Student: The target is a KOW domain-containing protein from Bilateria: MSSPLSKDLRAKYNVRSIPIRKDDEVQVVRGHYKGPQYGKVVQVYRKKFVIHIERIQREKANGASVNVGIHPSKVVIVKLKLDKDRKSILERKSRSRQVADKGKHTEETIMESS
The starting design is an 86-residue minibinder: LVPAIRRMLRNARTIDDFARVFAVGQHATERIEESGEDDDDALDDLMEIIADALDALEERFGIEPERTRDIVIERYDAYMAALRAQ

Modelled complex:
Amino acid sequence: MSSPLSKDLRAKYNVRSIPIRKDDEVQVVRGHYKGPQYGKVVQVYRKKFVIHIERIQREKANGASVNVGIHPSKVVIVKLKLDKDRKSILERKSRSRQVADKGKHTEETIMESS
Amino acid sequence: LVPAIRRMLRNARTIDDFARVFAVGQHATERIEESGEDDDDALDDLMEIIADALDALEERFGIEPERTRDIVIERYDAYMAALRAQ
């Protein structure tokens, strides 16, 4: 389950999306709960295709607050929780994009007679 | 893959149409993630299509977000069952 990175993070890492993870900070940018505030991902429910975000809640009929399930495609990651594994994922995805881009330009420019 | 799913979204009219767009799109993102190919451009396009389908259900049909999730998950489960039966 992946979410798009913010424009700043996309530029910084040359990666467009990454598997969403607990403790990442996100902004809901689409749907009923969209808003300007950032919230930390408190839980990822891969089987239900939703995440719970800190402070994004609704009230049940009995007045109790519950976390709202939000699909990862409706949020943007604004801060990554970085560790060794996340850095490895970012490096791998960035390398794949560089190779794809270079292959296109190199093939078009250099191998026009092939 | 992505062009076909984008066409499904463009042609969608009913609640089930948009739920089917979700099911097919969600499965496609899972295949890309599991393959390890790291096709970020395809993932980005698919996530946009999925979000559009969910927004259509919630905004055009006025379905509550929680009910929308139930609808799309049920259709996803049916889609996956049909794939396994082929």
How does it sit?

Tutor: Its third helix lays acidic side chains against target Arg16, Arg30 and Lys74, while its second and fourth helices pack around target Phe49. All structures and binding changes here are computed predictions, unconfirmed by measurement. This design is our reference until a mutant improves on it.

Student: On the binder, Asp55 forms salt bridges with target Arg30 and Lys74, and Tyr76 touches target Phe49. What about glutamate in place of Asp55 and asparagine in place of Tyr76?

Tutor: Predicted binding is reduced. Glu55 keeps Arg30 but trades Lys74 for the target's Gly31 backbone, while Asn76 still touches Phe49. Losing either the bridge or the aromatic ring could be responsible.

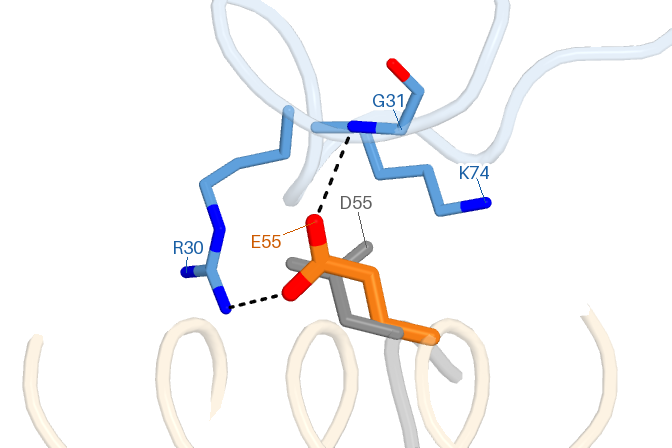
Glutamate (orange) in place of Asp55 (gray), with target Arg30, Gly31 and Lys74 (blue). Each close-up shows one of several predicted models, with close polar atoms joined by dashes; some don't hold up in repeat predictions, and the text doesn't count them.

Student: Glu33 hydrogen-bonds to target Met1 and Ser2. What does tyrosine in place of Glu33 do?

Tutor: This mutant is predicted to bind more weakly. The ring rests on target Pro19, which apparently cannot replace those hydrogen bonds.

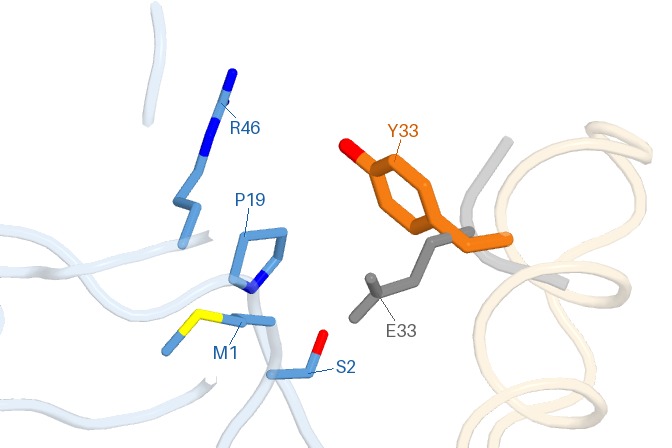
Tyrosine in place of Glu33, with target Met1, Ser2 and Pro19.

Student: And valine in place of Glu33, with tryptophan in place of Glu30, which grazes target Phe49?

Tutor: Predicted binding is reduced. Neither newcomer holds a steady contact, and the missing hydrogen bonds may again contribute.

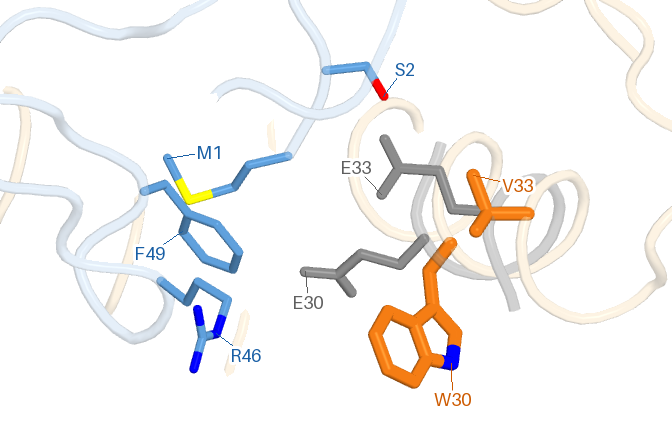
Valine in place of Glu33 and tryptophan in place of Glu30, with target Met1, Ser2 and Phe49.

Student: Ala51 nestles against target Arg30 and Ser73. Suppose we put glutamine in place of Ala51, and leucine in place of Tyr76 beside target Phe49?

Tutor: Predicted binding is greatly reduced, and no reliable complex emerges. Glutamine may crowd a tight spot, though leucine could also be responsible.

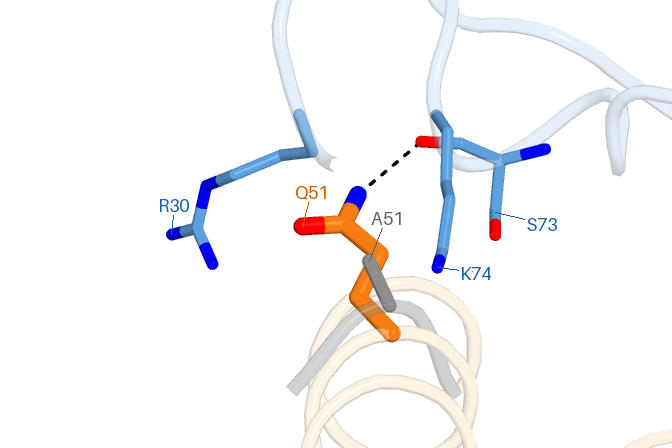
Glutamine in place of Ala51, with target Arg30 and Ser73.

Student: Gln26 touches target Phe49 and hydrogen-bonds to target His71. How about tryptophan in place of Gln26, plus lysine in place of Glu33?

Tutor: The mutant is predicted to bind far more weakly, and its placement is uncertain. Both mutations plausibly disrupt hydrogen bonds.

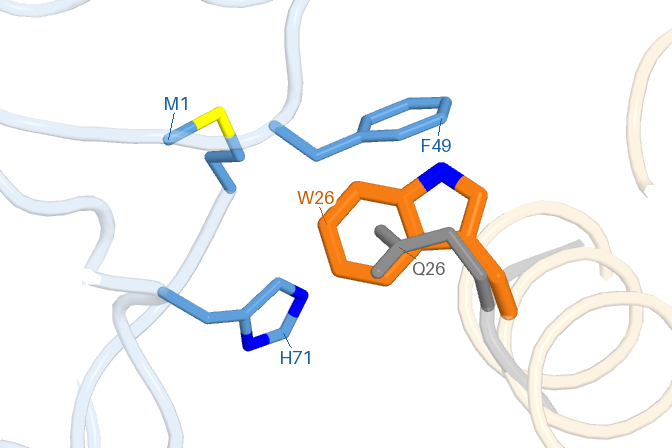
Tryptophan in place of Gln26, with target Phe49 and His71.

Student: Loop residue Asp38 pairs with target Arg92. What of tyrosine in place of both Asp38 and Asp55?

Tutor: Predicted binding is sharply reduced, with no dependable arrangement to inspect. Removing two acids facing a basic surface probably costs their salt bridges.

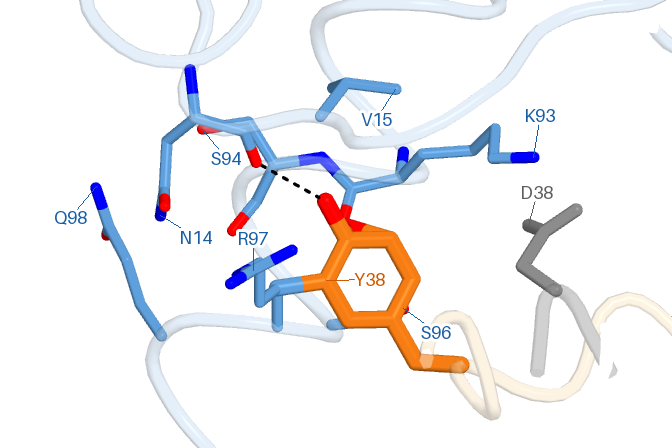
Tyrosine in place of Asp38, with target Lys93, Ser96 and Arg97.

Student: Leu43 only brushes target Ser17 and Lys93. What happens with phenylalanine in place of Leu43?

Tutor: It is predicted to bind more weakly. The ring reaches target Ser2 and Ser17, but binder Met47 loses target Ser2, Ser3 and Pro4, suggesting that the added bulk displaces a neighbour.

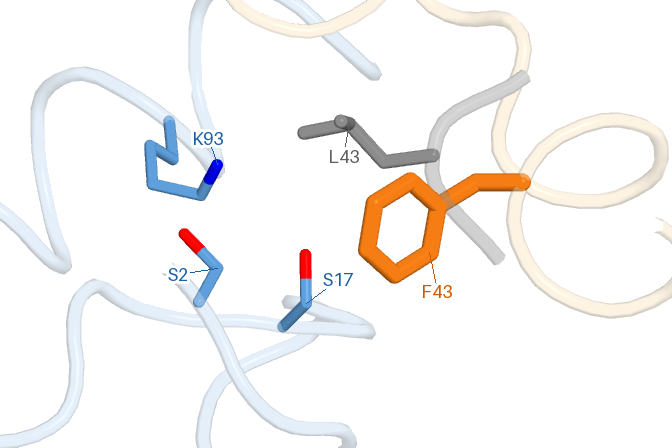
Phenylalanine in place of Leu43, with target Ser2, Ser17 and Lys93.

Student: Leu54 lies against target His71 and Lys74. What about valine in place of Leu54, with glutamine in place of Glu33?

Tutor: Predicted binding is greatly reduced, leaving the contacts uncertain. Valine's shorter reach and the loss of glutamate's charge are both possible causes.

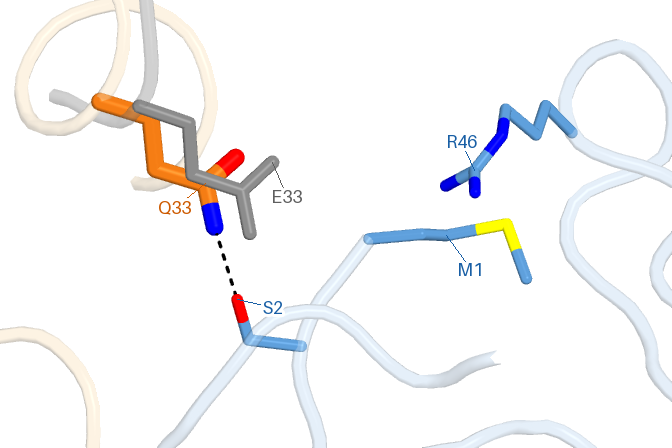
Glutamine in place of Glu33, with target Met1 and Ser2.

Student: Asp41 bridges target Arg16 and Arg97. How does tyrosine in place of Asp41 fare, with lysine in place of Gln26?

Tutor: That mutant is predicted to bind much more weakly. Tyr41 touches Arg16 without either salt bridge, and Lys26 keeps target Phe49 but lacks the His71 hydrogen bond. Both mutations also make the binder less negative, probably a drawback here.

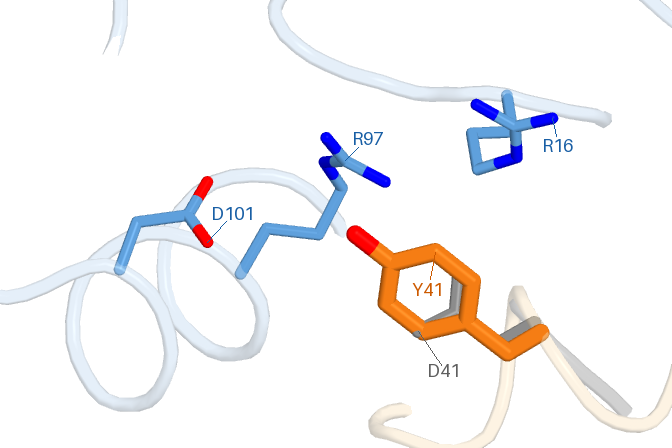
Tyrosine in place of Asp41, with target Arg16 and Arg97.

Student: And glutamate in place of Leu54, with arginine in place of Ile73, which leans on target Lys48?

Tutor: Predicted binding is essentially unchanged, so the reference stays. Glu54 retains leucine's packing and adds a salt bridge to target Lys74, while Arg73 only skims target Lys47 and Lys48. A gain and a loss may cancel.

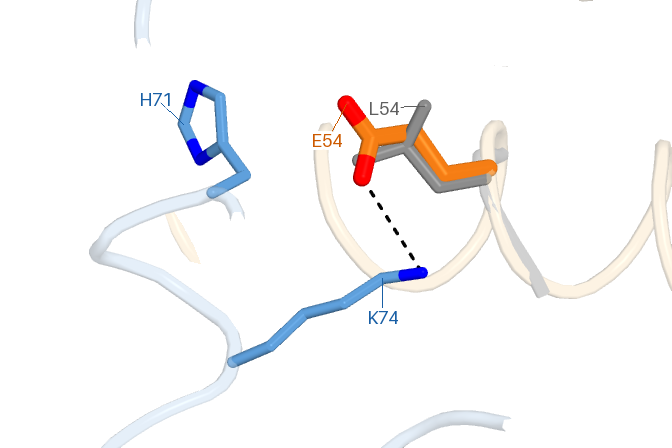
Glutamate in place of Leu54, with target His71 and Lys74.

Student: Met47 covers target Ser2, Ser3, Pro4 and Ser73, and Asp52 pairs with target Arg30. What about glutamine in place of Met47 and glutamate in place of Asp52?

Tutor: Predicted binding is reduced. Gln47 hydrogen-bonds to the Ser2 backbone but leaves Pro4, and the longer Glu52 loses the salt bridge. Those losses may outweigh the new bond.

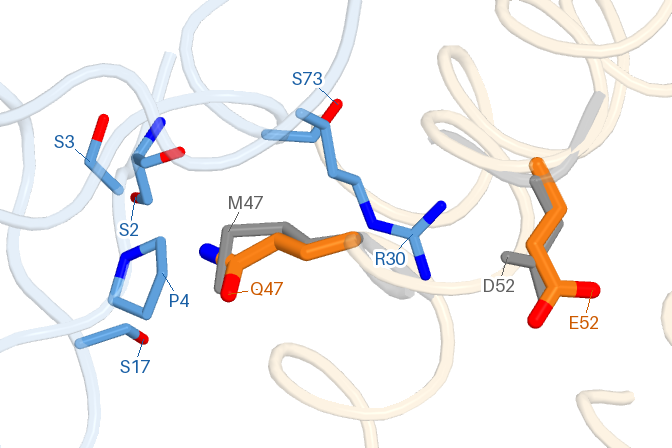
Glutamine in place of Met47 and glutamate in place of Asp52, with target Ser2, Pro4 and Arg30.

Student: Asp44 bridges target Arg10 and Arg16. Suppose we put valine in place of Asp44 and asparagine in place of Met47?

Tutor: Predicted binding is improved, making this the reference. Val44 packs against Arg16, Asn47 hydrogen-bonds to the target's Ser2 backbone, and binder Asp40 gains a bond to the target's Ser17 backbone. A closer fit may explain it, though neither mutation can be credited alone.

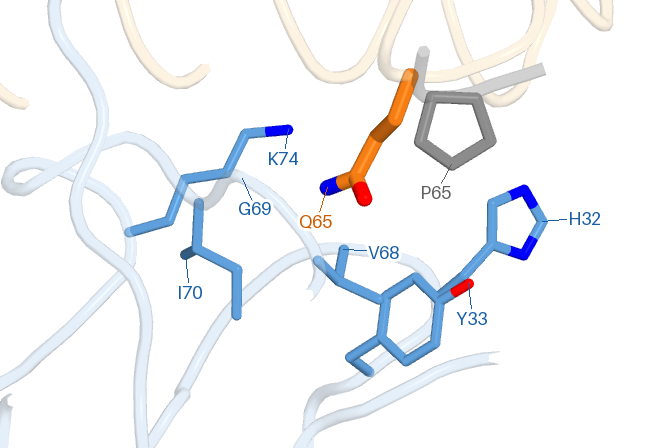
Proline 65 comparison: glutamine in place of Pro65, with target His32 and Tyr33.

Student: Taking the starting design as the comparison, what about tyrosine in place of Ile50, which touches target His71, and glutamine in place of Pro65, which grazes target His32 and Tyr33?

Tutor: Predicted binding is greatly reduced, with no trustworthy placement. Tyrosine may be too bulky, or proline's rigidity may matter. The mutant with Val44 and Asn47 is the one carried forward.

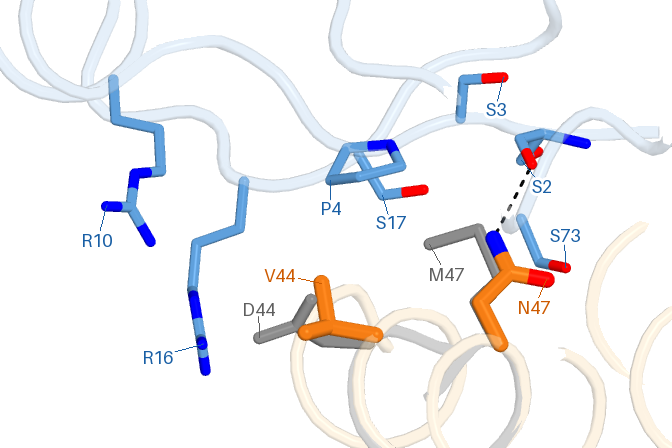
Asparagine in place of Met47 and valine in place of Asp44, with target Ser2, Arg16 and Ser73.

Student: Loop residue Glu37 hardly reaches target Ser96. What does glutamine in place of Glu37 do?

Tutor: Predicted binding is about unchanged, and the mutation is not kept. Gln37 has no lasting partner, so this charge seems to matter little.

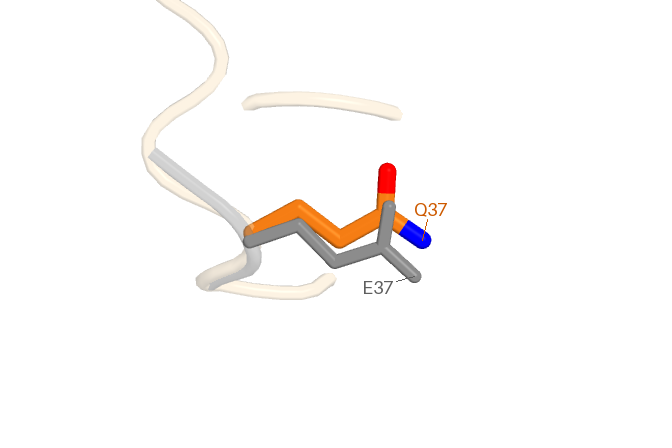
Glutamine in place of Glu37, with no target residue close enough to show.

Student: Thr29 makes no steady contact. What about histidine in place of Thr29?

Tutor: This mutant is predicted to bind more tightly and becomes the reference. His29 reaches target Met1 and Ser2, and binder Glu30 gains a hydrogen bond to the Met1 backbone. The larger side chain likely fills a gap beside the target's amino terminus.

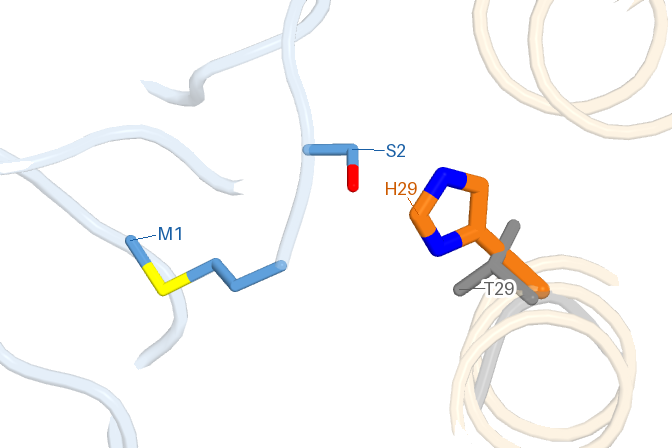
Histidine in place of Thr29, with target Met1 and Ser2.

Student: Gln26 hydrogen-bonds to target His71, and Asn47 to target Ser2. How about arginine in place of Gln26 and methionine in place of Asn47?

Tutor: Predicted binding is sharply reduced. Met47 recovers its earlier packing and Arg26 touches target Phe49, but both hydrogen bonds vanish, and binder His29 and Glu30 let go of target Met1. Packing apparently cannot compensate.

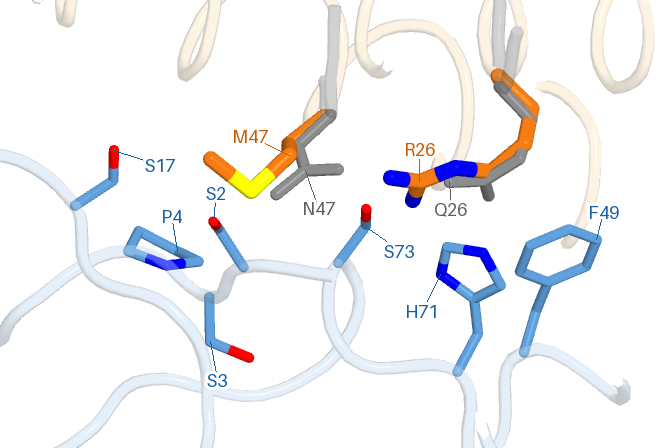
Methionine in place of Asn47 and arginine in place of Gln26, with target Ser2, Phe49 and His71.

Student: Arg69 rests on target Val50, and Ile73 on target Lys48 and Phe49. What of methionine in place of Arg69 and valine in place of Ile73?

Tutor: Predicted binding is improved, and both join the reference. Met69 touches target Val50 and His71, Val73 keeps Lys48, and binder Phe22 regains a Phe49 contact lost when His29 arrived. Trading a positive charge for nonpolar packing plausibly suits this patch, although valine may contribute.

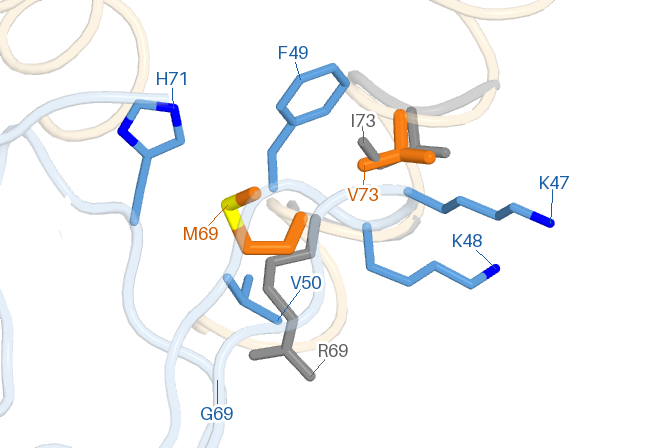
Methionine in place of Arg69 and valine in place of Ile73, with target Lys48, Val50 and His71.

Student: Val44 touches target Arg16, and Pro65 now sits against target His32 and Tyr33. What about aspartate in place of both Val44 and Pro65?

Tutor: It is predicted to bind far more weakly. Asp44 restores its salt bridges, but Asp65 scarcely meets the two rings, and binder Asp40 loses packing against target Ser17. Added charge seems a poor substitute for fit here.

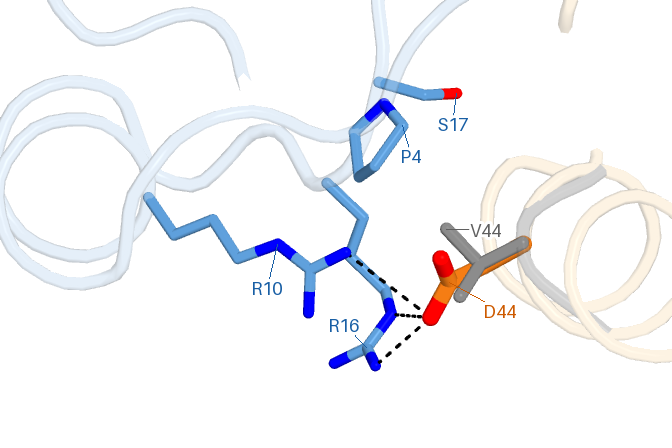
Aspartate in place of Val44, with target Arg10 and Arg16.

Student: Asp40 bonds to the target's Arg16 and Ser17 backbone and pairs with its Lys93, while Glu66 pairs with target Arg58. And isoleucine in place of Asp40, with lysine in place of Glu66?

Tutor: Predicted binding is greatly reduced. Ile40 keeps the same neighbours without the polar bonds, and Lys66 only brushes Arg58, probably repelled by it. Either loss could matter.

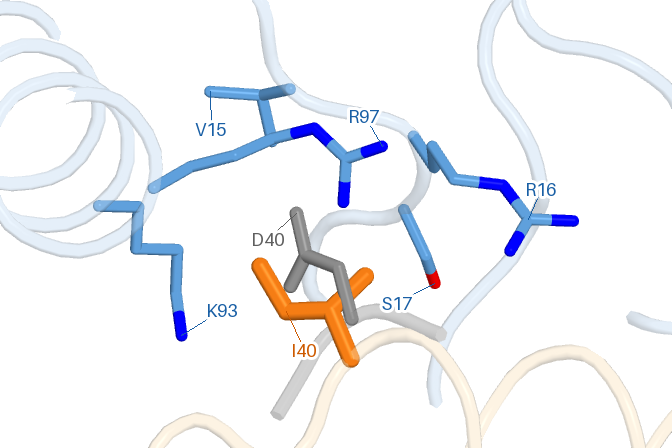
Isoleucine in place of Asp40, with target Arg16, Ser17 and Lys93.

Student: Which design is best overall?

Tutor: The reference carrying His29, Val44, Asn47, Met69 and Val73, which is predicted to bind far more tightly than the start: LVPAIRRMLRNARTIDDFARVFAVGQHAHERIEESGEDDDDALVDLNEIIADALDALEERFGIEPERTMDIVVERYDAYMAALRAQ

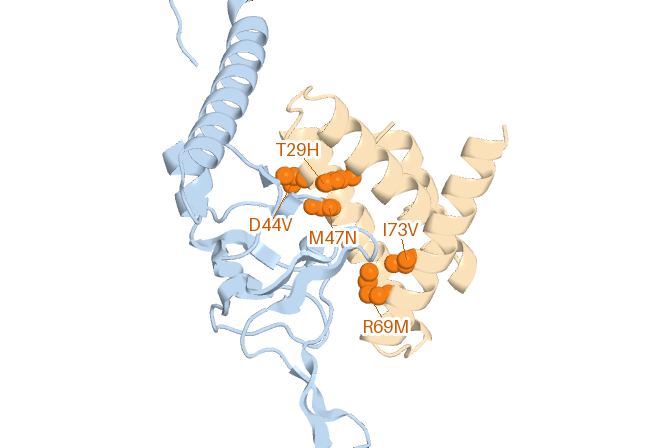
The final complex, with the target pale blue, the binder pale orange and side chains that differ from the start as orange spheres.

Student: So what does this target want from a binder?

Tutor: The predictions favor acids facing its arginines and lysines, at binder positions 38, 40, 41, 52, 55, 58 and 66. At the target's amino terminus, they favor binder His29 for packing, with Glu33 and Asn47 for backbone hydrogen bonds. Around target Phe49, Val50 and His71, they favor the binder's hydrogen-bonding Gln26 amid packing from Phe22, Ile50, Met69 and Tyr76. Compact side chains suit binder positions 44, 51, 65 and 73.

They disfavor aromatic bulk at binder position 43, replacing Glu33 or Gln26, and adding positive charge, though an extra salt bridge is no guarantee of improvement. Most mutations come in pairs, so the clearest evidence for individual binder residues concerns His29, Glu33 and Leu43.